A phenylalanine on a loop of our target offers its ring to both helices of a small binder. The target is a CBS domain-containing protein from Myxococcota, and the binder is a 69-residue miniprotein. Every structure and outcome here is a computed prediction, untested by experiment.

Here is the target: MLPRMSAKLPTLAGTMTPFPYSIPPGATLHEARKTMQEHGIHHLPVQRGDAILGMVATEDLLAAEARGDDFGSTSVAQVYVSDPYVVDLHAPLVGVVREIGRRRIDSAVVTREGKLAGIVTTTDICEAFADFLQEVAQPPPPGGSAA

And here is the starting binder: GEEDEEEYYKEYLEDIREEIEFYDKITKEAEKSGGSIEDRQKEAYKKWKEFQKEMKKRRRRRRRRRRRR

Predicted complex (target, then binder):
């Protein structure tokens, strides 16, 4: 069995998606959907200046569509979740992972000195965990082909 | 033993410190550069990914050195 000391614990900074796209609350749902599609993303922090007001996700847009909302005239302010889980970039990843599970949510907003720095999703966490497990299970290569 | 665990924890904290310092650096550089907000974000993201790749290489080198002692 490999010593546990050989694998490095993942950090919040190393797990998160940095420099996320964001959207102002006055933007339309059409603009939010377009941004998500163009960049292949499913979550947008909602900002006014440096103030983080909430988050809008694909599921919020699907719910709005199911209600029959007009995406050209309905604003992000009308649908975003106003109480996102927000953590500082220094926060230990283990605490973030536990809180995401406890709250039954799928993302957290990451800040640096109160300003938007990143977003961490359950997908990011799964990828970081898979990388960690692989590293724990793998011996160092015997002088060959790894990396 | 206790020395190995202390060394591991020091390296973990040092890596966190470096990540935050690098984040602050590239954020300030992006604010000074020209181009659109989107272009600045893409360049910052690229620099961040390169930094994380280098951090992984550094951790693997430290891991190999510990195994050889």
């Amino acid at each position: 069995m490999l010593p546990r000391m050989s694998a490095k614990l993942p950090t919040l900074a190393g797990t998160m998606t940095p420099f996320p796209y964001s959207i102002p609350p006055g933007a339309t749902l059409h603009e939010a959907r377009k941004t998500m599609q163009e960049h292949g993303i499913h979550h947008l922090p909602v900002q006014r200046g440096d103030a983080i007001l909430g988050m809008v996700a694909t599921e919020d847009l699907l719910a709005a569509e199911a209600r029959g909302d007009d995406f050209g005239s309905t604003s992000v302010a009308q649908v975003y979740v106003s109480d996102p889980y927000v953590v500082d970039l220094h926060a230990p990843l283990v605490g973030v992972v536990r809180e995401i599970g406890r709250r039954r949510i799928d993302s957290a907003v990451v800040t640096r000195e109160g300003k938007l720095a990143g977003i961490v999703t359950t997908t990011d966490i799964c990828e970081a965990f898979a990388d960690f497990l692989q590293e724990v299970a793998q011996p160092p290569p015997p002088g060959g082909s790894a990396a | 033993g206790e020395e190995d665990e202390e060394e591991y924890y020091k390296e973990y904290l040092e890596d966190i410190r470096e990540e935050i310092e690098f984040y602050d650096k590239i954020t300030k550089e992006a604010e000074k550069s020209g181009g659109s907000i989107e272009d600045r974000q893409k360049e910052a993201y690229k620099k961040w990914k390169e930094f994380q790749k280098e951090m992984k290489k550094r951790r693997r080198r430290r891991r190999r050195r510990r195994r050889r002692r």

That ring is the target's Phe19. The binder's first helix also runs along the target's loop from Met5 to Ala13, and an arginine-rich tail follows its second helix. Mutations are always in the binder, each variant built on the best design so far.

We begin with Y23L/A44L/R64Q/R66N. Tyr23 rests against the target's Phe19, Leu89, Arg112 and Ala117, Ala44 meets Phe19, and neither arginine has a lasting contact. Modelled with the target, this variant is seemingly a much weaker binder. Both leucines touch Phe19, but Leu23 falls short of Arg112 and Ala117. That may be the cost, though crowding by Leu44 could contribute.

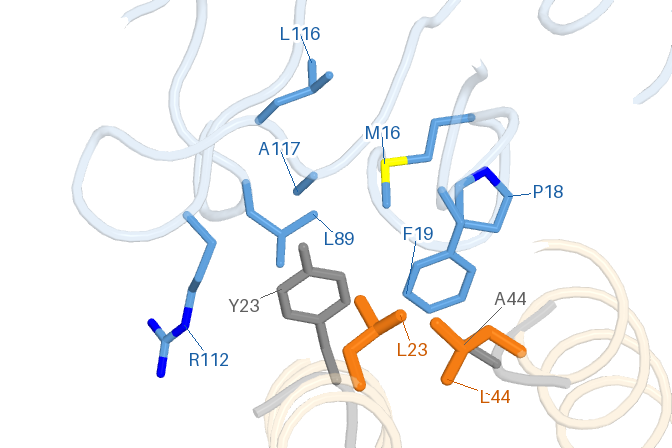
Y23L and A44L near the target's Phe19, Leu89, Arg112 and Ala117, with old side chains gray, new ones orange and target residues blue. Each close-up shows one of several predicted models, with close polar atoms joined by dashes; a bond that most other predictions lack is treated as absent in the text.

G1S changes the binder's first residue, which has no regular partner. The predicted hold on the target is essentially unchanged. Serine only grazes the target's Arg4, so we keep glycine.

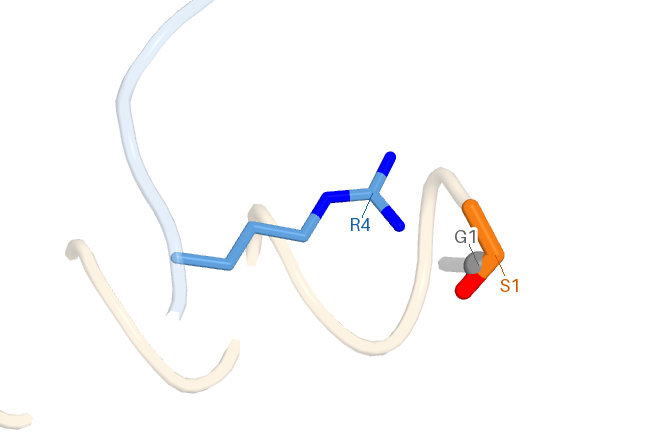
G1S beside the target's Arg4.

Now take R64Q alone, at an arginine that stays off the target. This variant is predicted to bind about as strongly as the starting design. Glutamine just brushes the target's Pro141. We leave it behind, and infer that the earlier loss came from the other mutations.

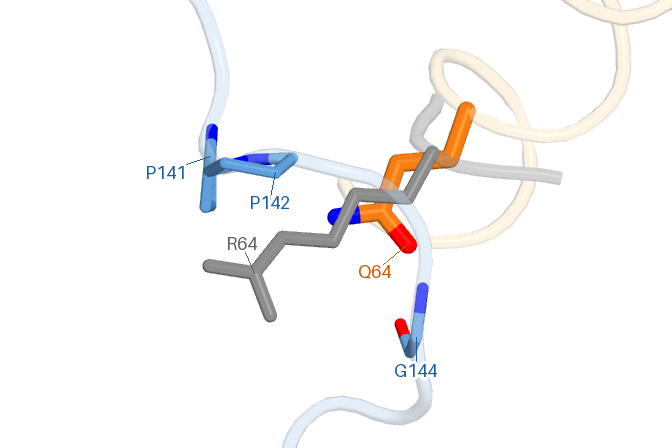
R64Q with the target's Pro141, Pro142 and Gly144.

Q41R takes us to the second helix, where Gln41 hydrogen-bonds to the backbone of the target's Phe19 and Pro20. In predicted binding, this variant is superior, and we carry it forward. Arginine keeps the bond to Phe19 and lies against Phe19 and Tyr21, while the binder's Glu38 also engages Tyr21. A long side chain with a flat, charged tip probably suits these aromatic neighbours.

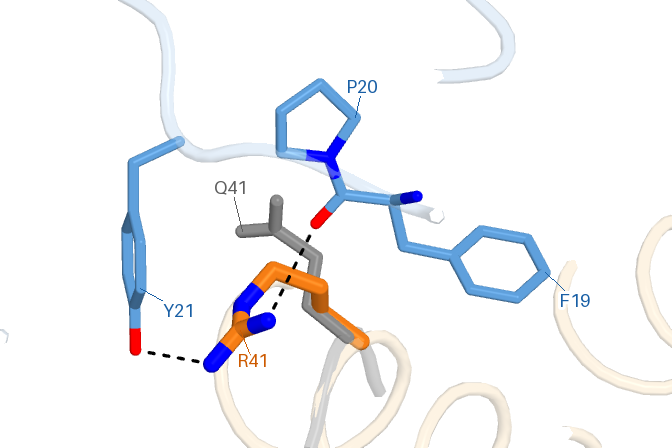
Q41R with the target's Phe19, Pro20 and Tyr21.

In the tail, R68H replaces an arginine bonded to the backbone of the target's Gly143. Introducing it leaves predicted affinity about where it was. Histidine finds no lasting partner, suggesting that the bond matters little. Arginine stays.

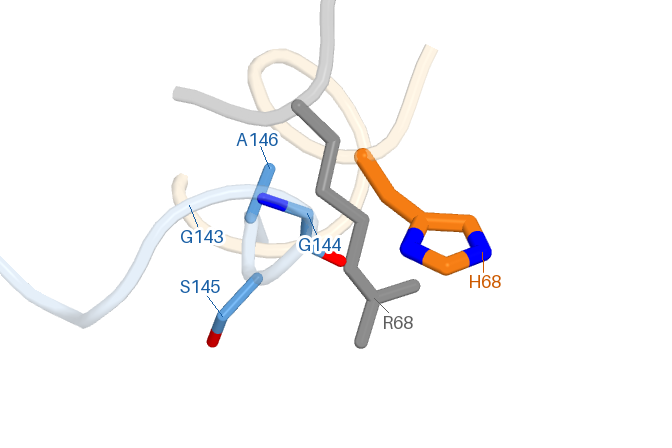
R68H near the target's Gly143 to Ala146.

Next comes D4E/Y12K/E19V/R67K. Tyr12 covers the target's Leu9 to Thr11 and bonds to the backbone of Pro10, while Glu19 bonds to Thr11. Arg67 touches the target's Pro140, and Asp4 is free. This variant is seemingly a far weaker binder, with no reliable placement in the model. Removing a ring and a polar partner from the same target loop is a plausible cause, but we cannot separate the mutations.

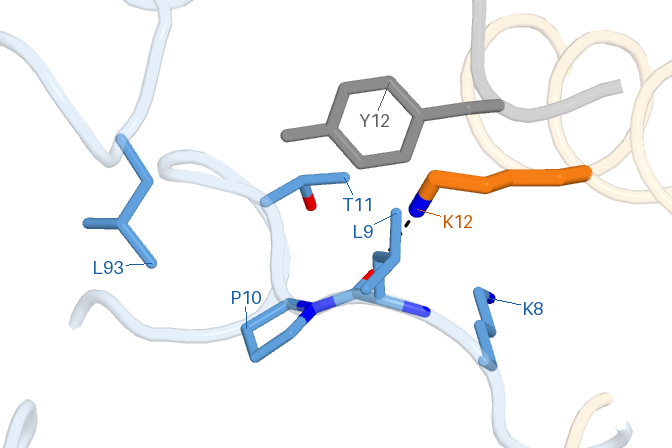
Y12K with the target's Lys8 to Thr11 and Leu93.

E19K reverses the charge of that same glutamate, which touches the target's Thr11 and Ala13. The predicted hold loosens. Lysine still bonds to Thr11, but its packing moves to Ala13 and Gly14. Lost packing on Thr11, or a positive charge near the target's Lys8, may be responsible.

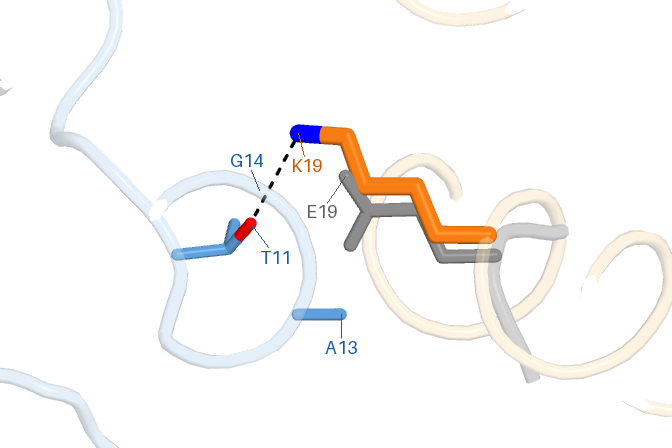
E19K with the target's Thr11, Ala13 and Gly14.

Y45M replaces a tyrosine that leans on the target's Pro18. This variant is predicted to bind more strongly, and becomes the best design so far. Methionine reaches both Pro18 and Phe19, perhaps because its flexible chain fits well among its present neighbours.

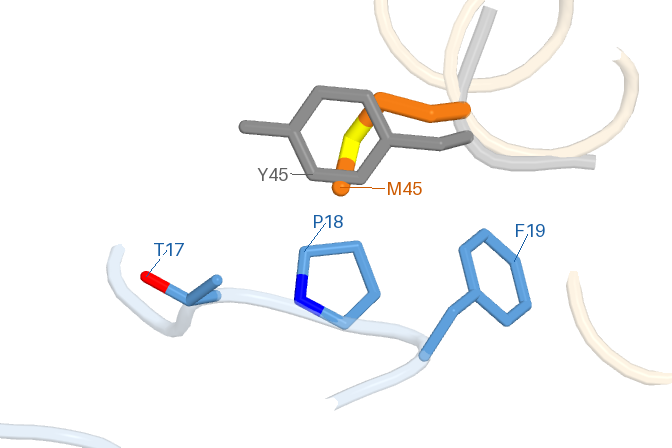
Y45M with the target's Thr17, Pro18 and Phe19.

R59Q alters an arginine lying against the target's Lys8. In predicted binding, it is on par with the best design so far. Glutamine keeps the contact and the binder's Glu19 gains a salt bridge to Lys8, yet this brings no clear benefit, and we keep arginine.

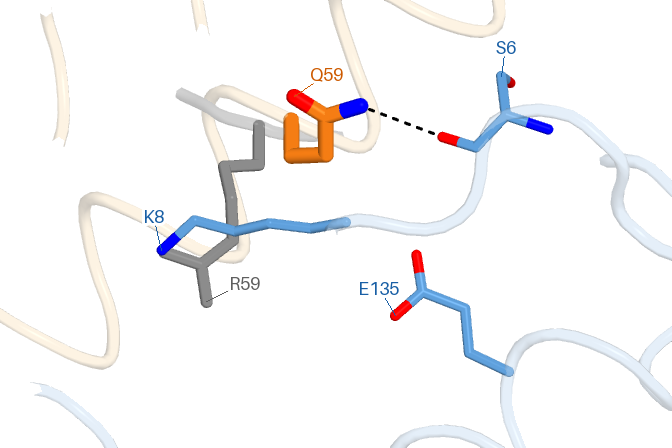
R59Q with the target's Ser6, Lys8 and Glu135.

With T27V, we swap a threonine at the fringe of the target's Phe19 for a nonpolar residue of similar shape. Predicted affinity hardly moves. Valine makes equally little contact, so threonine stays.

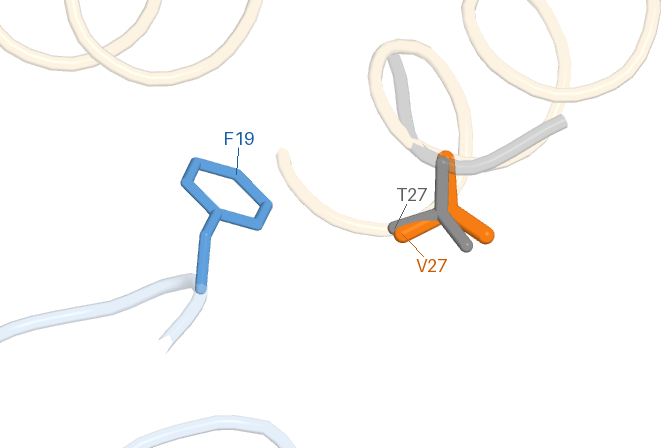
T27V beside the target's Phe19.

Consider Y8M/D24K/R41T/R63H. Tyr8 bonds to the backbone of the target's Ala7 and Leu9, Asp24 pairs with its Arg112, Arg41 holds its Phe19 and Tyr21, and Arg63 touches its Ser6. The modelled variant appears much weaker, and has no trustworthy position on the target. Several anchors change together, and Lys24 would presumably repel Arg112, so no single mutation takes the blame.

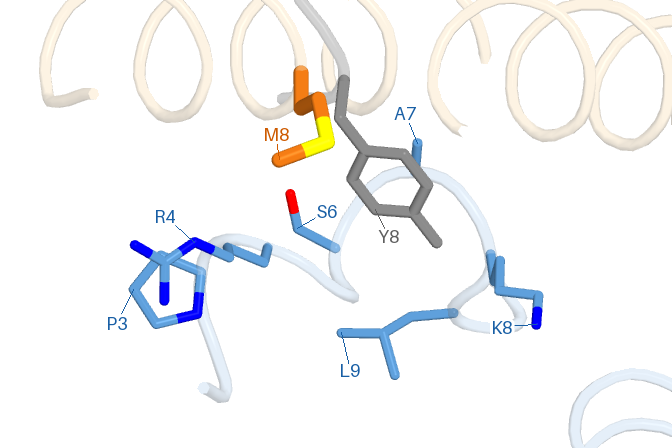
Y8M along the target's Pro3, Arg4 and Ser6 to Leu9.

D15N neutralizes an aspartate that began paired with the target's Lys8 but now has no persistent contact. The predicted hold stays much the same. Asparagine only skims Lys8, so the charge seems dispensable, and the best design so far stands.

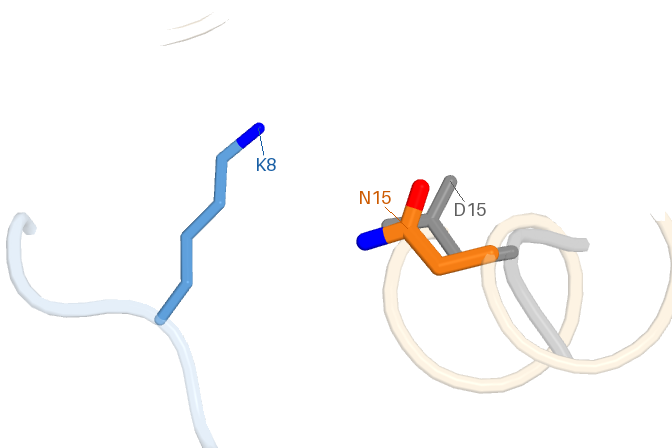
D15N beside the target's Lys8.

W48S replaces a tryptophan nestled against the target's Ala13, Pro18 and Phe19. This variant is predicted to bind more weakly. Serine loses those contacts and the binder shifts, costing Tyr8 and Tyr12 their backbone bonds to the target's Leu9 and Pro10. A large side chain here apparently helps seat the whole binder.

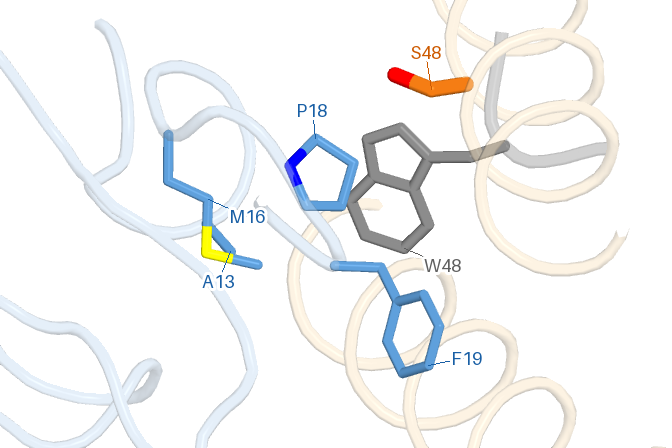
W48S with the target's Ala13, Met16, Pro18 and Phe19.

In Y23A/E38K/Q52E/R67A, we change Tyr23, which spans the target's Phe19, Leu89, Arg112 and Ala117, and Glu38, which bonds to its Tyr21. Gln52 and Arg67 make only glancing contacts. In predicted binding, this variant is far inferior. Ala23 and Lys38 scarcely reach the target, and the binder slips, again losing the bonds to Leu9 and Pro10. Both variants that shrink Tyr23 fare badly, which implicates the ring without isolating it.

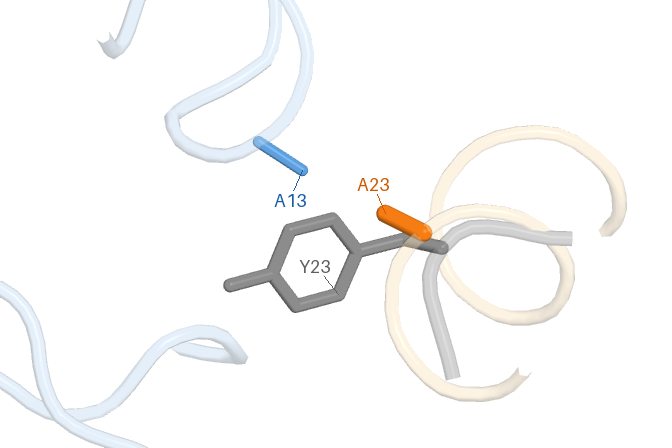
Y23A near the target's Ala13, with the old binder laid onto the new pose.

Q52M changes that glutamine, at the edge of the target's Ala13 and Gly14. Introducing it leaves predicted affinity roughly level. Methionine settles against both residues, but the added contact evidently buys little, and we keep glutamine.

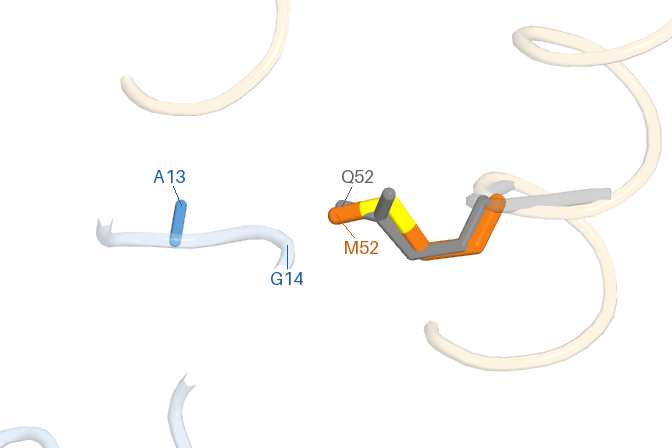
Q52M with the target's Ala13 and Gly14.

Now look at D15N/T27V/M45Y/W48F. Asp15 is unengaged, Thr27 grazes the target's Phe19, Met45 meets its Pro18 and Phe19, and Trp48 touches those and Ala13. The modelled variant is seemingly a stronger binder, and we adopt it. Phe48 adds the target's Met16, Val27 closes on Phe19, Asn15 meets Lys8, and the restored Tyr45 covers Pro18. The binder's Gln52 gains a bond to the backbone of the target's Ala13. The smaller ring may allow a closer fit, but the credit belongs to the combination, since D15N and T27V did little alone and undoing Y45M is untested by itself.

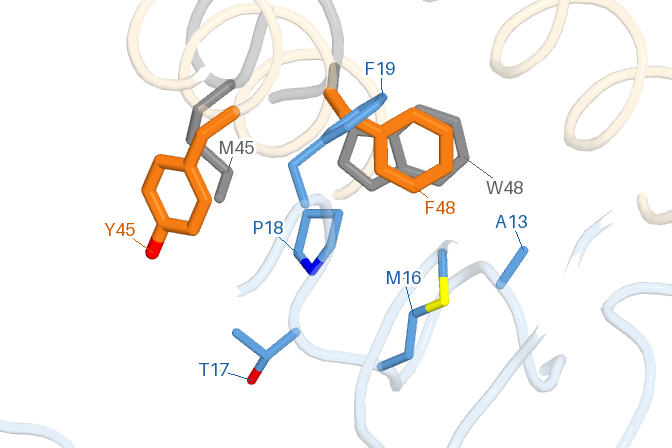
W48F and M45Y with the target's Ala13 and Met16 to Phe19.

Then we have Y8A/F48Y/Q52N/R59K. Tyr8 bonds to the backbone of the target's Ala7 and Leu9, Phe48 sits among its Ala13, Met16, Pro18 and Phe19, Gln52 bonds to the backbone of its Ala13 and Met16, and Arg59 to its Gln138. The predicted hold loosens. Tyr48 keeps the packing and adds a bond to Ala13, but Ala8, Asn52 and Lys59 lose their predecessors' hydrogen bonds. Those losses probably outweigh the gain.

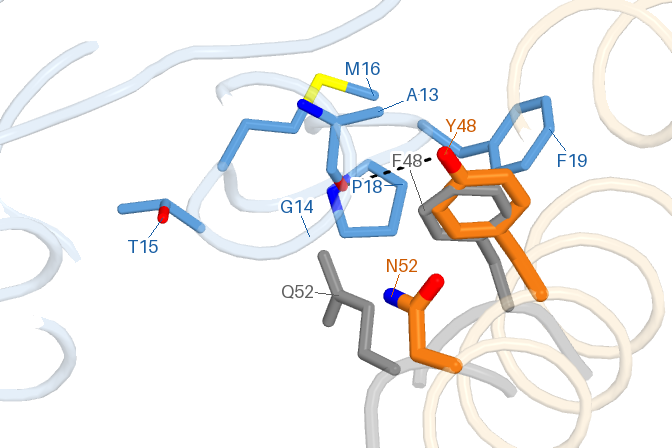
F48Y and Q52N with the target's Ala13 to Met16, Pro18 and Phe19.

Our best design therefore carries D15N/T27V/Q41R/W48F, with tyrosine back at position 45. It is predicted to bind far better than the start, through a confidently modelled interface.

Here is its sequence: GEEDEEEYYKEYLENIREEIEFYDKIVKEAEKSGGSIEDRRKEAYKKFKEFQKEMKKRRRRRRRRRRRR

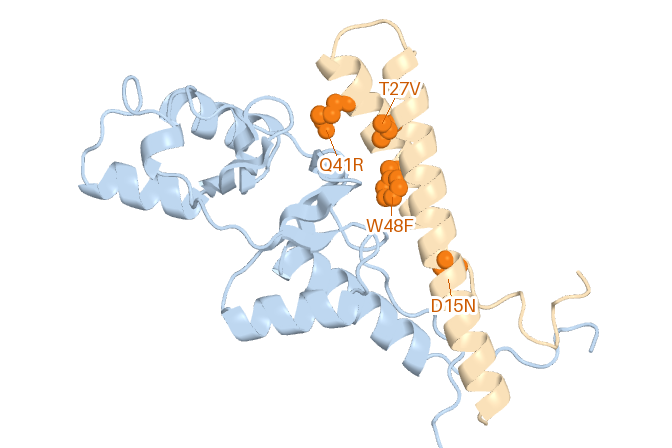
The final complex, target pale blue and binder pale orange, with side chains that differ from the start as orange spheres.

So what does this target want? The predictions favor a nonpolar cradle for its Pro18 and Phe19, built from the binder's Tyr23, Ile26, Val27, Ala44, tyrosine or methionine at 45, and an aromatic ring at 48. They favor the binder's Arg41, alongside Glu38, against the target's Tyr21. Along the target's early loop, they support keeping the binder's Tyr8 and Tyr12 for packing and backbone bonds, and Glu19 for the target's Thr11. The binder's Asp24 supplies an acid for the target's Arg112, although this pair, like those tyrosines, is tested only in combinations.

The predictions argue against a tiny side chain at binder position 48, lysine at 19 and, less directly, shrinking Tyr23. Single mutations at the binder's ends make little computed difference, so the more promising ground lies where its helices meet the target's loop.